The starting design is a nanobody that rests its three binding loops against helices and loops of a ribosomal L7Ae/L30e/S12e/Gadd45 family protein from Lactobacillaceae.

Target: MNNQKYLNLIGIAKRAGKVVTGEAIILNAIRKHHVALLIIASDTGQATTKKFIDKAGSYNVTYHHLITRQQLSDAIGAPRTMIGITDRGFAKKLTEIKNN

Starting design: QVQLVESGGGSVQAGGSLRLSCAASGQTSSIDAMGWFRQAPGKEREGVAALLITHKITYYADSVKGRFTVSLDNAKNTVYLQMNSLKPEDTALYYCAAVTSLGGYPLRPRAYDYWGQGTQVTVSA

The two are predicted to dock like this:
């Protein structure tokens, strides 16, 4: 996987207004089927990681846990342990980068 | 590529115990999750237990919670399934599975790319 290309695309999605942040907001967006891809930082604590994997599973939301909190926060421009990608186009491209 | 070999299956009376092993070989450092699945005759393959390796998060089917334990020996790249208090309903062909980047619910077979050939577990009344 090309980490820099992946992180750059997250930044573009953020600037395009296609990213939701905050645990409560992300959970609500998952329930409303507004999250096309959930990104969880790879160094997120066990309890939080499990909580969100379980919720994503219940709603058939694909997730990635490939990049660290530091990498994610740098891409977003704020401290974040997770984000929801709300656009299917960005989600598809991010998944293509992950698979290469 | 990852290769998986299960062992430890067999026949046991109800109430007994078995320990299954799944040895992984090949590019094992890239494995993100490993899971145990089972399929009884005439039924769909179902998730039994799974382990997310980096986070050390475990998942169990409700039907096996409190009786089965999944664990990992990192040094041997081997995942285990300790099965206690076995019931006739646990009779099935048990499969080990692995994936390099888990992106779905850990007890769903579709989340996994690599599969072993299976080991039979038979529990008599």
């Amino acid at each position: 996987m090309n980490n820099q290309k992946y992180l750059n695309l997250i930044g573009i999605a953020k600037r395009a207004g296609k990213v939701v942040t905050g645990e409560a907001i992300i959970l609500n967006a998952i329930r409303k089927h507004h999250v096309a891809l959930l990104i969880i930082a790879s160094d997120t604590g066990q309890a939080t990681t499990k909580k969100f994997i379980d919720k994503a599973g219940s709603y058939n939301v694909t997730y990635h846990h490939l990049i660290t909190r530091q990498q994610l926060s740098d891409a977003i421009g704020a401290p974040r342990t997770m984000i929801g990608i709300t656009d299917r186009g960005f989600a598809k491209k991010l998944t293509e980068i992950k698979n290469n | 590529q990852v290769q998986l070999v299960e062992s430890g299956g067999g026949s046991v009376q109800a109430g007994g115990s078995l320990r299954l092993s799944c040895a992984a070989s090949g590019q094992t450092s890239s494995i993100d999750a490993m899971g145990w699945f089972r399929q009884a005759p005439g039924k769909e393959r179902e998730g039994v237990a799974a382990l997310l390796i980096t986070h050390k998060i475990t998942y169990y089917a409700d039907s096996v919670k409190g009786r089965f334990t999944v664990s990992l020996d990192n040094a041997k790249n081997t995942v285990y399934l300790q099965m206690n208090s076995l019931k006739p309903e646990d009779t099935a062909l048990y499969y080990c599975a692995a994936v390099t980047s888990l992106g779905g619910y850990p007890l769903r077979p579709r989340a996994y790319d690599y599969w072993g050939q299976g080991t039979q577990v038979t529990v008599s009344a």

All structures and changes in binding described here are computed predictions, not laboratory observations. Residues are numbered sequentially along each chain, not by an antibody scheme.

In CDR1, binder D32 hydrogen-bonds to target H65. In CDR2, binder H55, I57 and Y59 follow the target from S42 along the helix bearing Q46, T49, K50 and D54. CDR3 meets the same helix at target I53 and G57, then the loop beyond it at N60 and Y63. This design is the first running best.

Q: Binder D32 hydrogen-bonds to target H65. What happens with the shorter, uncharged side chain of D32S?

A: The mutant is predicted to bind worse. Serine keeps no lasting contact with the target, probably because it falls short of the histidine.

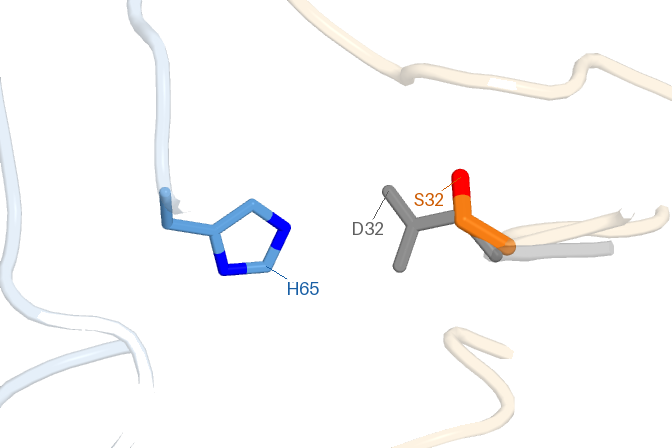
D32S beside target H65, with the old side chain gray, the new one orange and target residues blue. Only one of the repeated predictions is pictured each time, with dashes for its possible hydrogen bonds; a bond that most other predictions lack is treated as absent in the text.

Q: Binder S101, in CDR3, only grazes target L66 and K98. How does S101W fare?

A: It ranks lower than the running best. Tryptophan does settle against target L66, so the contacts alone do not explain the drop.

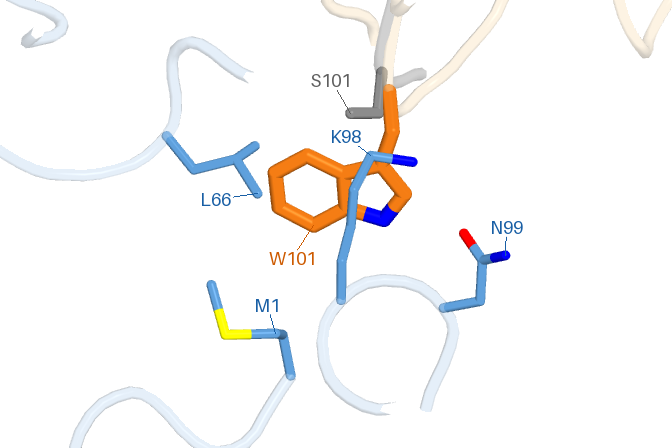
S101W with target M1, L66, K98 and N99.

Q: Binder R108, in CDR3, hydrogen-bonds to target N60 and the backbone of target G57. What does R108K do?

A: Predicted affinity is about unchanged, and arginine stays. Lysine makes no steady contact with the target, which suggests that these hydrogen bonds are dispensable, at least while a long, positive side chain remains.

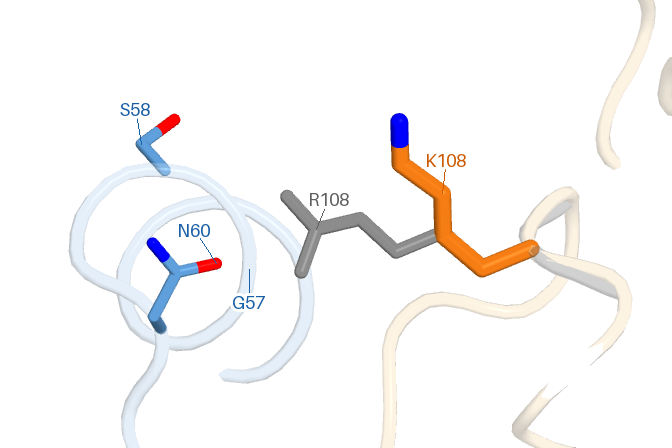
R108K with target G57, S58 and N60.

Q: D32E lengthens the binder side chain that bonds to target H65 while keeping its charge. How does it compare?

A: Predicted affinity falls sharply. Glutamate merely brushes target H65 and L66, and binder H55 loses its packing against target T49. With serine also worse, the position seems to need aspartate's particular reach.

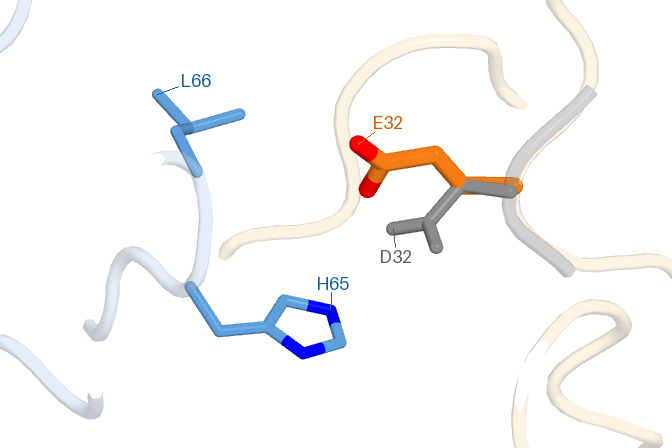
D32E with target H65 and L66.

Q: Binder I57 lies against Q46, T49 and K50 on the target helix. What comes of I57Y?

A: The mutant is far inferior by the score. It cannot be placed on the target with confidence, so its contacts are unknown. The aromatic ring may be too large for the space isoleucine occupies.

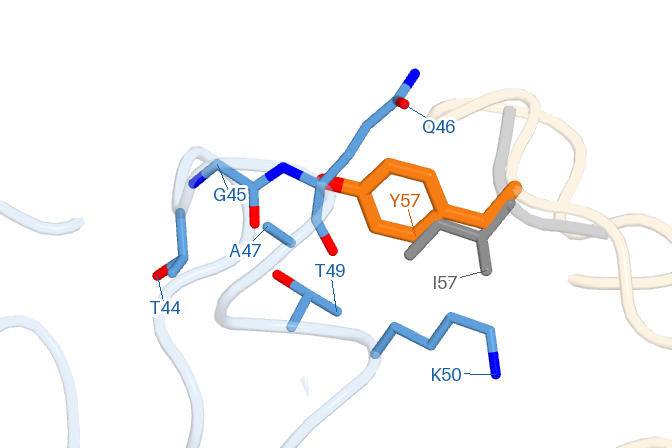
I57Y laid onto the earlier design's pose, with target T44, G45, Q46, A47, T49 and K50.

Q: S101V puts a small hydrophobic side chain where the binder's serine skims target L66 and K98. Which way does the prediction move?

A: It ranks much lower. Valine packs against target K98, while binder H55 gains packing and a hydrogen bond with target H65. As with tryptophan, added contact brings no benefit, perhaps because the loop prefers a small polar residue here.

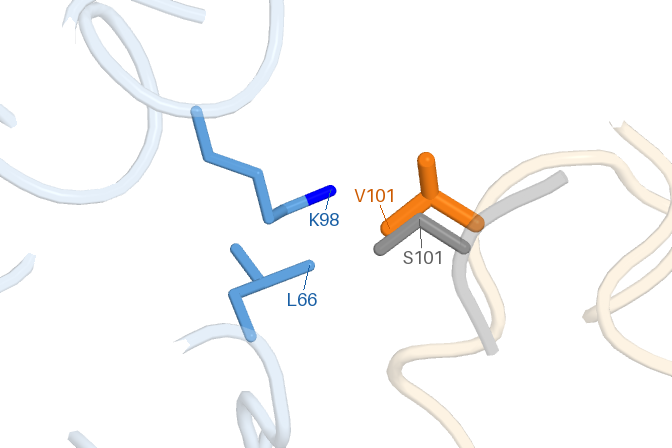
S101V with target L66 and K98.

Q: Binder G104, in CDR3, hydrogen-bonds through its backbone to target Y63. What is the effect of G104T?

A: The mutant outperforms the starting design in silico and becomes the running best, so G104T is carried forward. Threonine touches target Y63 only lightly, while binder R108 now packs against target G57. These contacts explain little; replacing a flexible glycine may steady the loop.

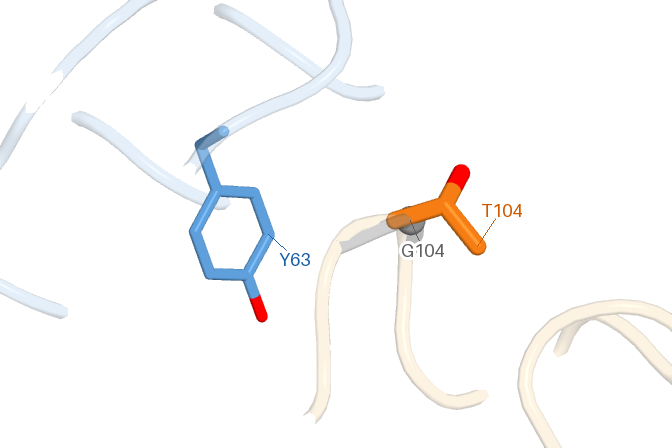
G104T with target Y63.

Q: Binder H55 hydrogen-bonds to the backbone of target S42, rests on target T49 and bonds through its own backbone to target Q46. How does H55E fare?

A: It is predicted to bind much worse than the running best. Glutamate keeps the backbone bond but leaves target S42 and T49 to bond and pack with target H65, which loses its bond to binder D32. The two acidic residues may be competing for that histidine.

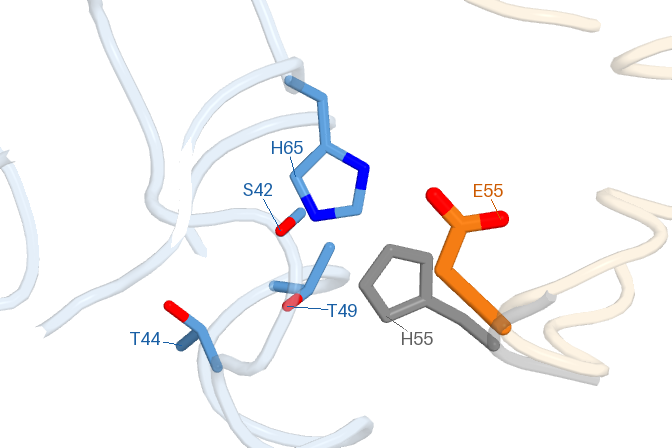
H55E with target S42, T44, T49 and H65.

Q: With G104T in place, binder I57 still sits on target Q46, T49 and K50. What does I57Y do in this setting?

A: It again ranks far lower, and again no reliable bound arrangement emerges. The change in CDR3 apparently does nothing to accommodate a ring in CDR2.

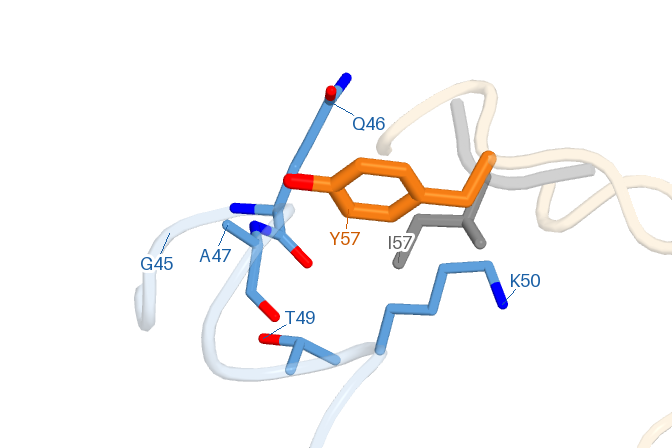
I57Y laid onto the earlier design's pose, with target G45, Q46, A47, T49 and K50.

Q: Binder R108 now packs against target G57, besides bonding to its backbone and to target N60. What follows from reversing the charge with R108E?

A: Predicted affinity falls steeply. Glutamate has no stable contact with the target, but neither does the tolerated lysine, so charge is the likelier cause.

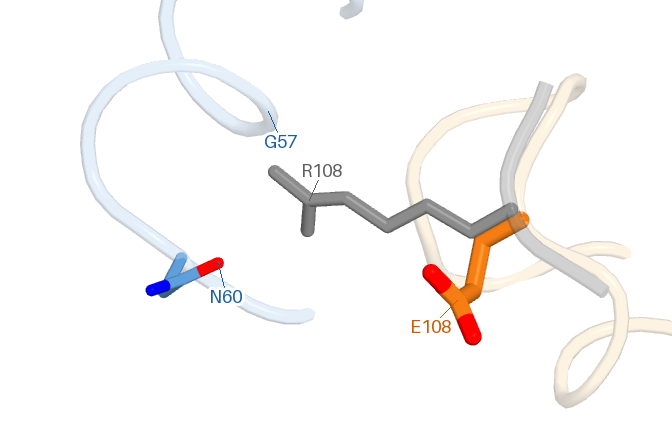
R108E with target G57 and N60.

Q: Binder Y105, in CDR3, lies over target D54 and G57 in the running best. How does Y105K compare?

A: It underperforms in silico. Lysine retains only the contact with target G57, and packing is also lost between binder Y59 and target K50, binder L102 and target Y63, and binder P106 and target I53. The ring probably helps seat its neighbours as well as covering the helix.

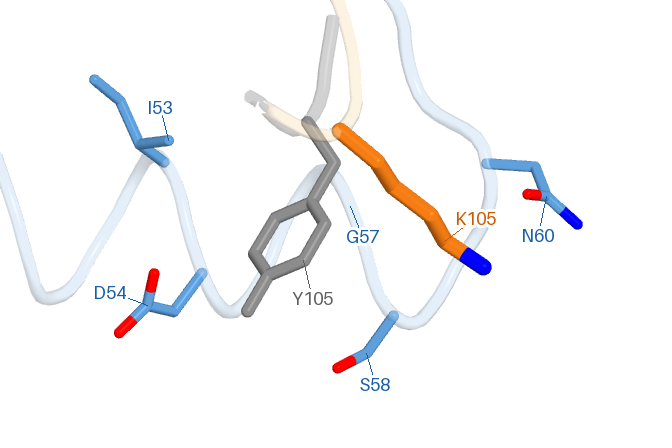
Y105K with target I53, D54, G57, S58 and N60.

Q: Binder G103, in CDR3, shares a backbone-to-backbone hydrogen bond with target Y63. What happens with G103L?

A: The mutant is predicted to bind far worse. Leucine keeps that bond and packs against target T62 and K98, but binder P106 loses its hold on target I53. Making room for leucine may shift the rest of the loop.

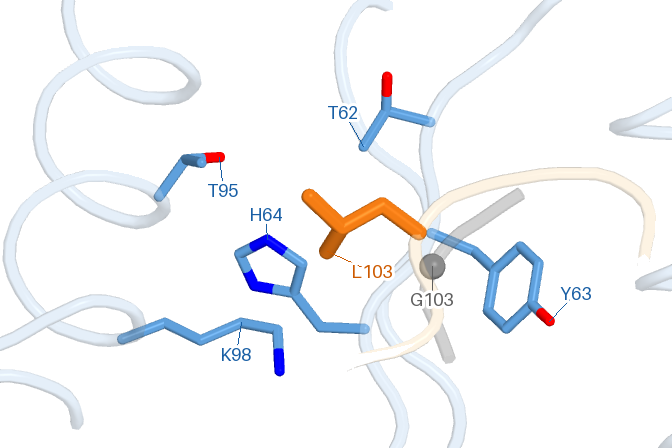
G103L with target T62, Y63, H64, T95 and K98.

Q: Binder L52, in CDR2, makes only glancing contact with target I53. What does the polar replacement L52Q do?

A: It ranks far below the running best. Its placement on the target is too uncertain to read contacts from. Leucine may supply hydrophobic support for the binding loops that glutamine cannot.

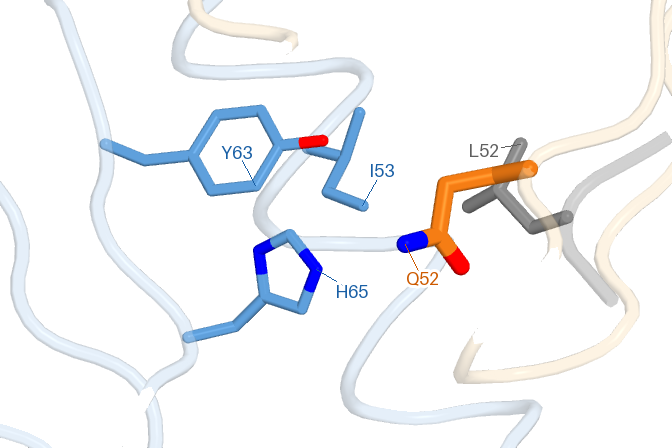
L52Q with target I53, Y63 and H65.

Q: Binder K56, in CDR2, just brushes target Q46. What results from removing its side chain with K56G?

A: The mutant ranks about level with the running best, and lysine stays. Glycine has similarly faint contact with target Q46, suggesting that the side chain contributes little.

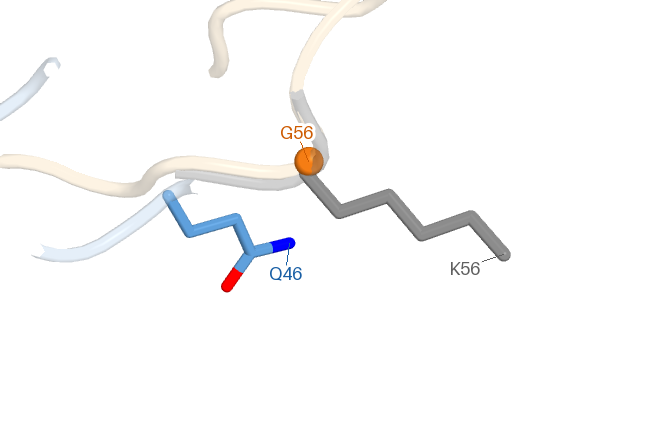
K56G with target Q46.

Q: G103T puts threonine where the binder's glycine pairs its backbone with that of target Y63. How does it fare?

A: Predicted affinity rises, and the running best now carries G103T+G104T. The backbone bond persists and binder R108 stops packing against target G57, so no added contact explains the gain. A compact, beta-branched residue may restrain the loop without demanding the room that leucine does.

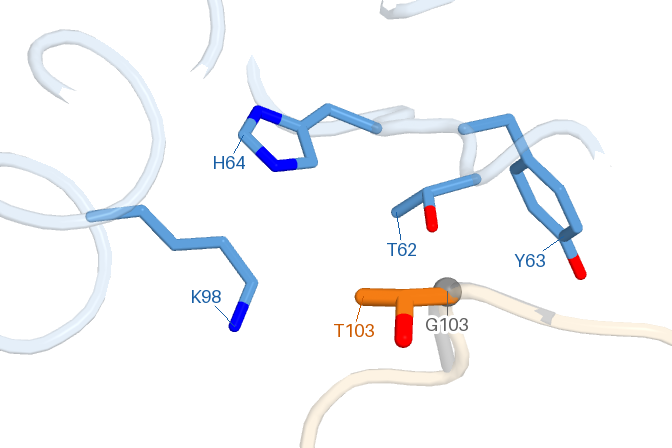
G103T with target T62, Y63, H64 and K98.

Q: Binder H55 still engages target S42, Q46 and T49. What does H55E do alongside both threonines?

A: It is inferior by the score. Glutamate keeps the backbone bond to target Q46 and bonds to target H65, this time without costing binder D32 its bond. Competition therefore cannot be the whole explanation; the contacts with target S42 and T49, lost both times, probably matter.

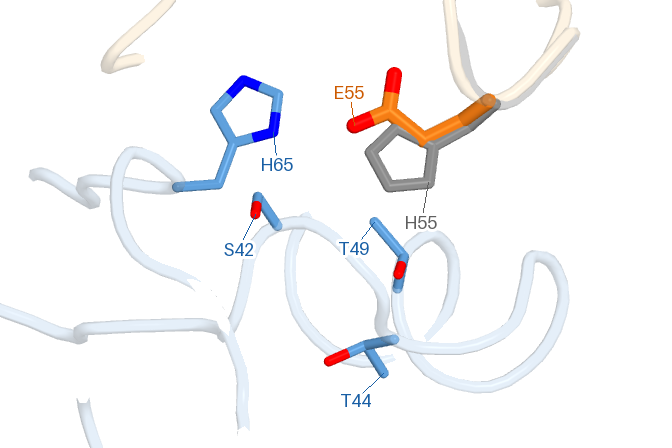
H55E with target S42, T44, T49 and H65.

Q: Binder R108 retains its hydrogen bonds to target G57 and N60. What comes of R108P?

A: The mutant underperforms by a wide margin in silico. Proline holds no steady target contact, and the backbone bond that binder T104 makes to target Y63 in the running best disappears. Proline removes the positive charge and may also distort the loop.

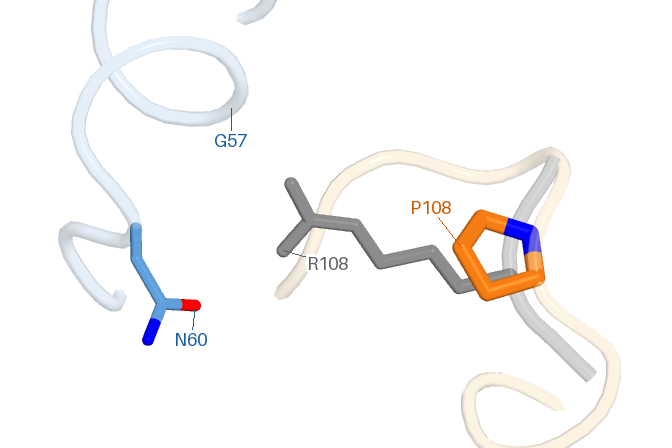
R108P with target G57 and N60.

Q: Binder L52 scarcely reaches target I53. How does the design respond to its isomer, in L52I?

A: Predicted affinity holds roughly steady, and leucine stays. Isoleucine grazes target I53 and H65, while binder Y105 gains packing against target D54, and binder R108 against target G57. Set beside glutamine, this suggests that hydrophobic character matters more here than exact shape.

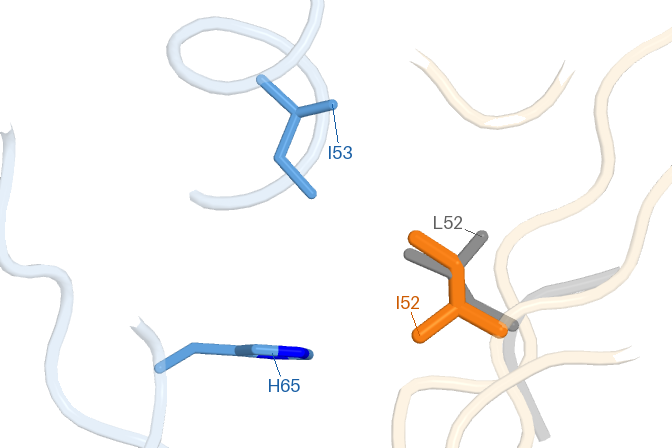
L52I with target I53 and H65.

The best design overall carries G103T+G104T. It is predicted to bind far better than the starting design, and its interface is modelled with confidence.

Final design: QVQLVESGGGSVQAGGSLRLSCAASGQTSSIDAMGWFRQAPGKEREGVAALLITHKITYYADSVKGRFTVSLDNAKNTVYLQMNSLKPEDTALYYCAAVTSLTTYPLRPRAYDYWGQGTQVTVSA

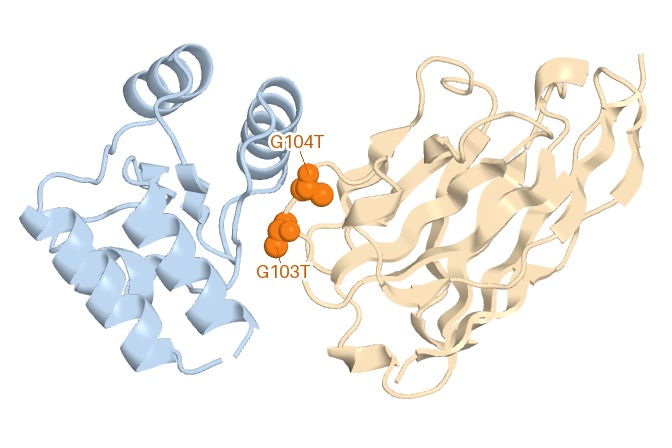
The final complex, with the target pale blue, the binder pale orange and the side chains of G103T+G104T as orange spheres.

Against this target, the predictions favor a CDR3 whose backbone hydrogen-bonds to target Y63, with threonine at binder positions 103 and 104, each an improvement when introduced. Around them, binder L102 packs against target Y63, binder P106 against target I53, and binder Y105 against target G57, where the aromatic ring is preferred to lysine. Binder position 108 appears to want a positive side chain, either arginine or lysine.

In the other loops, the predictions favor aspartate at binder position 32 for target H65, histidine at 55 for target S42, Q46 and T49, and isoleucine at 57 against the target helix. Binder position 52 suits an aliphatic residue, while 56 tolerates losing its side chain. Binder Y59 bonds to target D54, though, like L102 and P106, it is never itself replaced.

The binder replacements to avoid, by these predictions, are serine or glutamate at 32, glutamine at 52, glutamate at 55, tyrosine at 57, valine or tryptophan at 101, leucine at 103, lysine at 105, and glutamate or proline at 108. Extra contact is a poor guide here: the hydrophobic replacements that add packing against target T62, L66 or K98 all lower predicted affinity.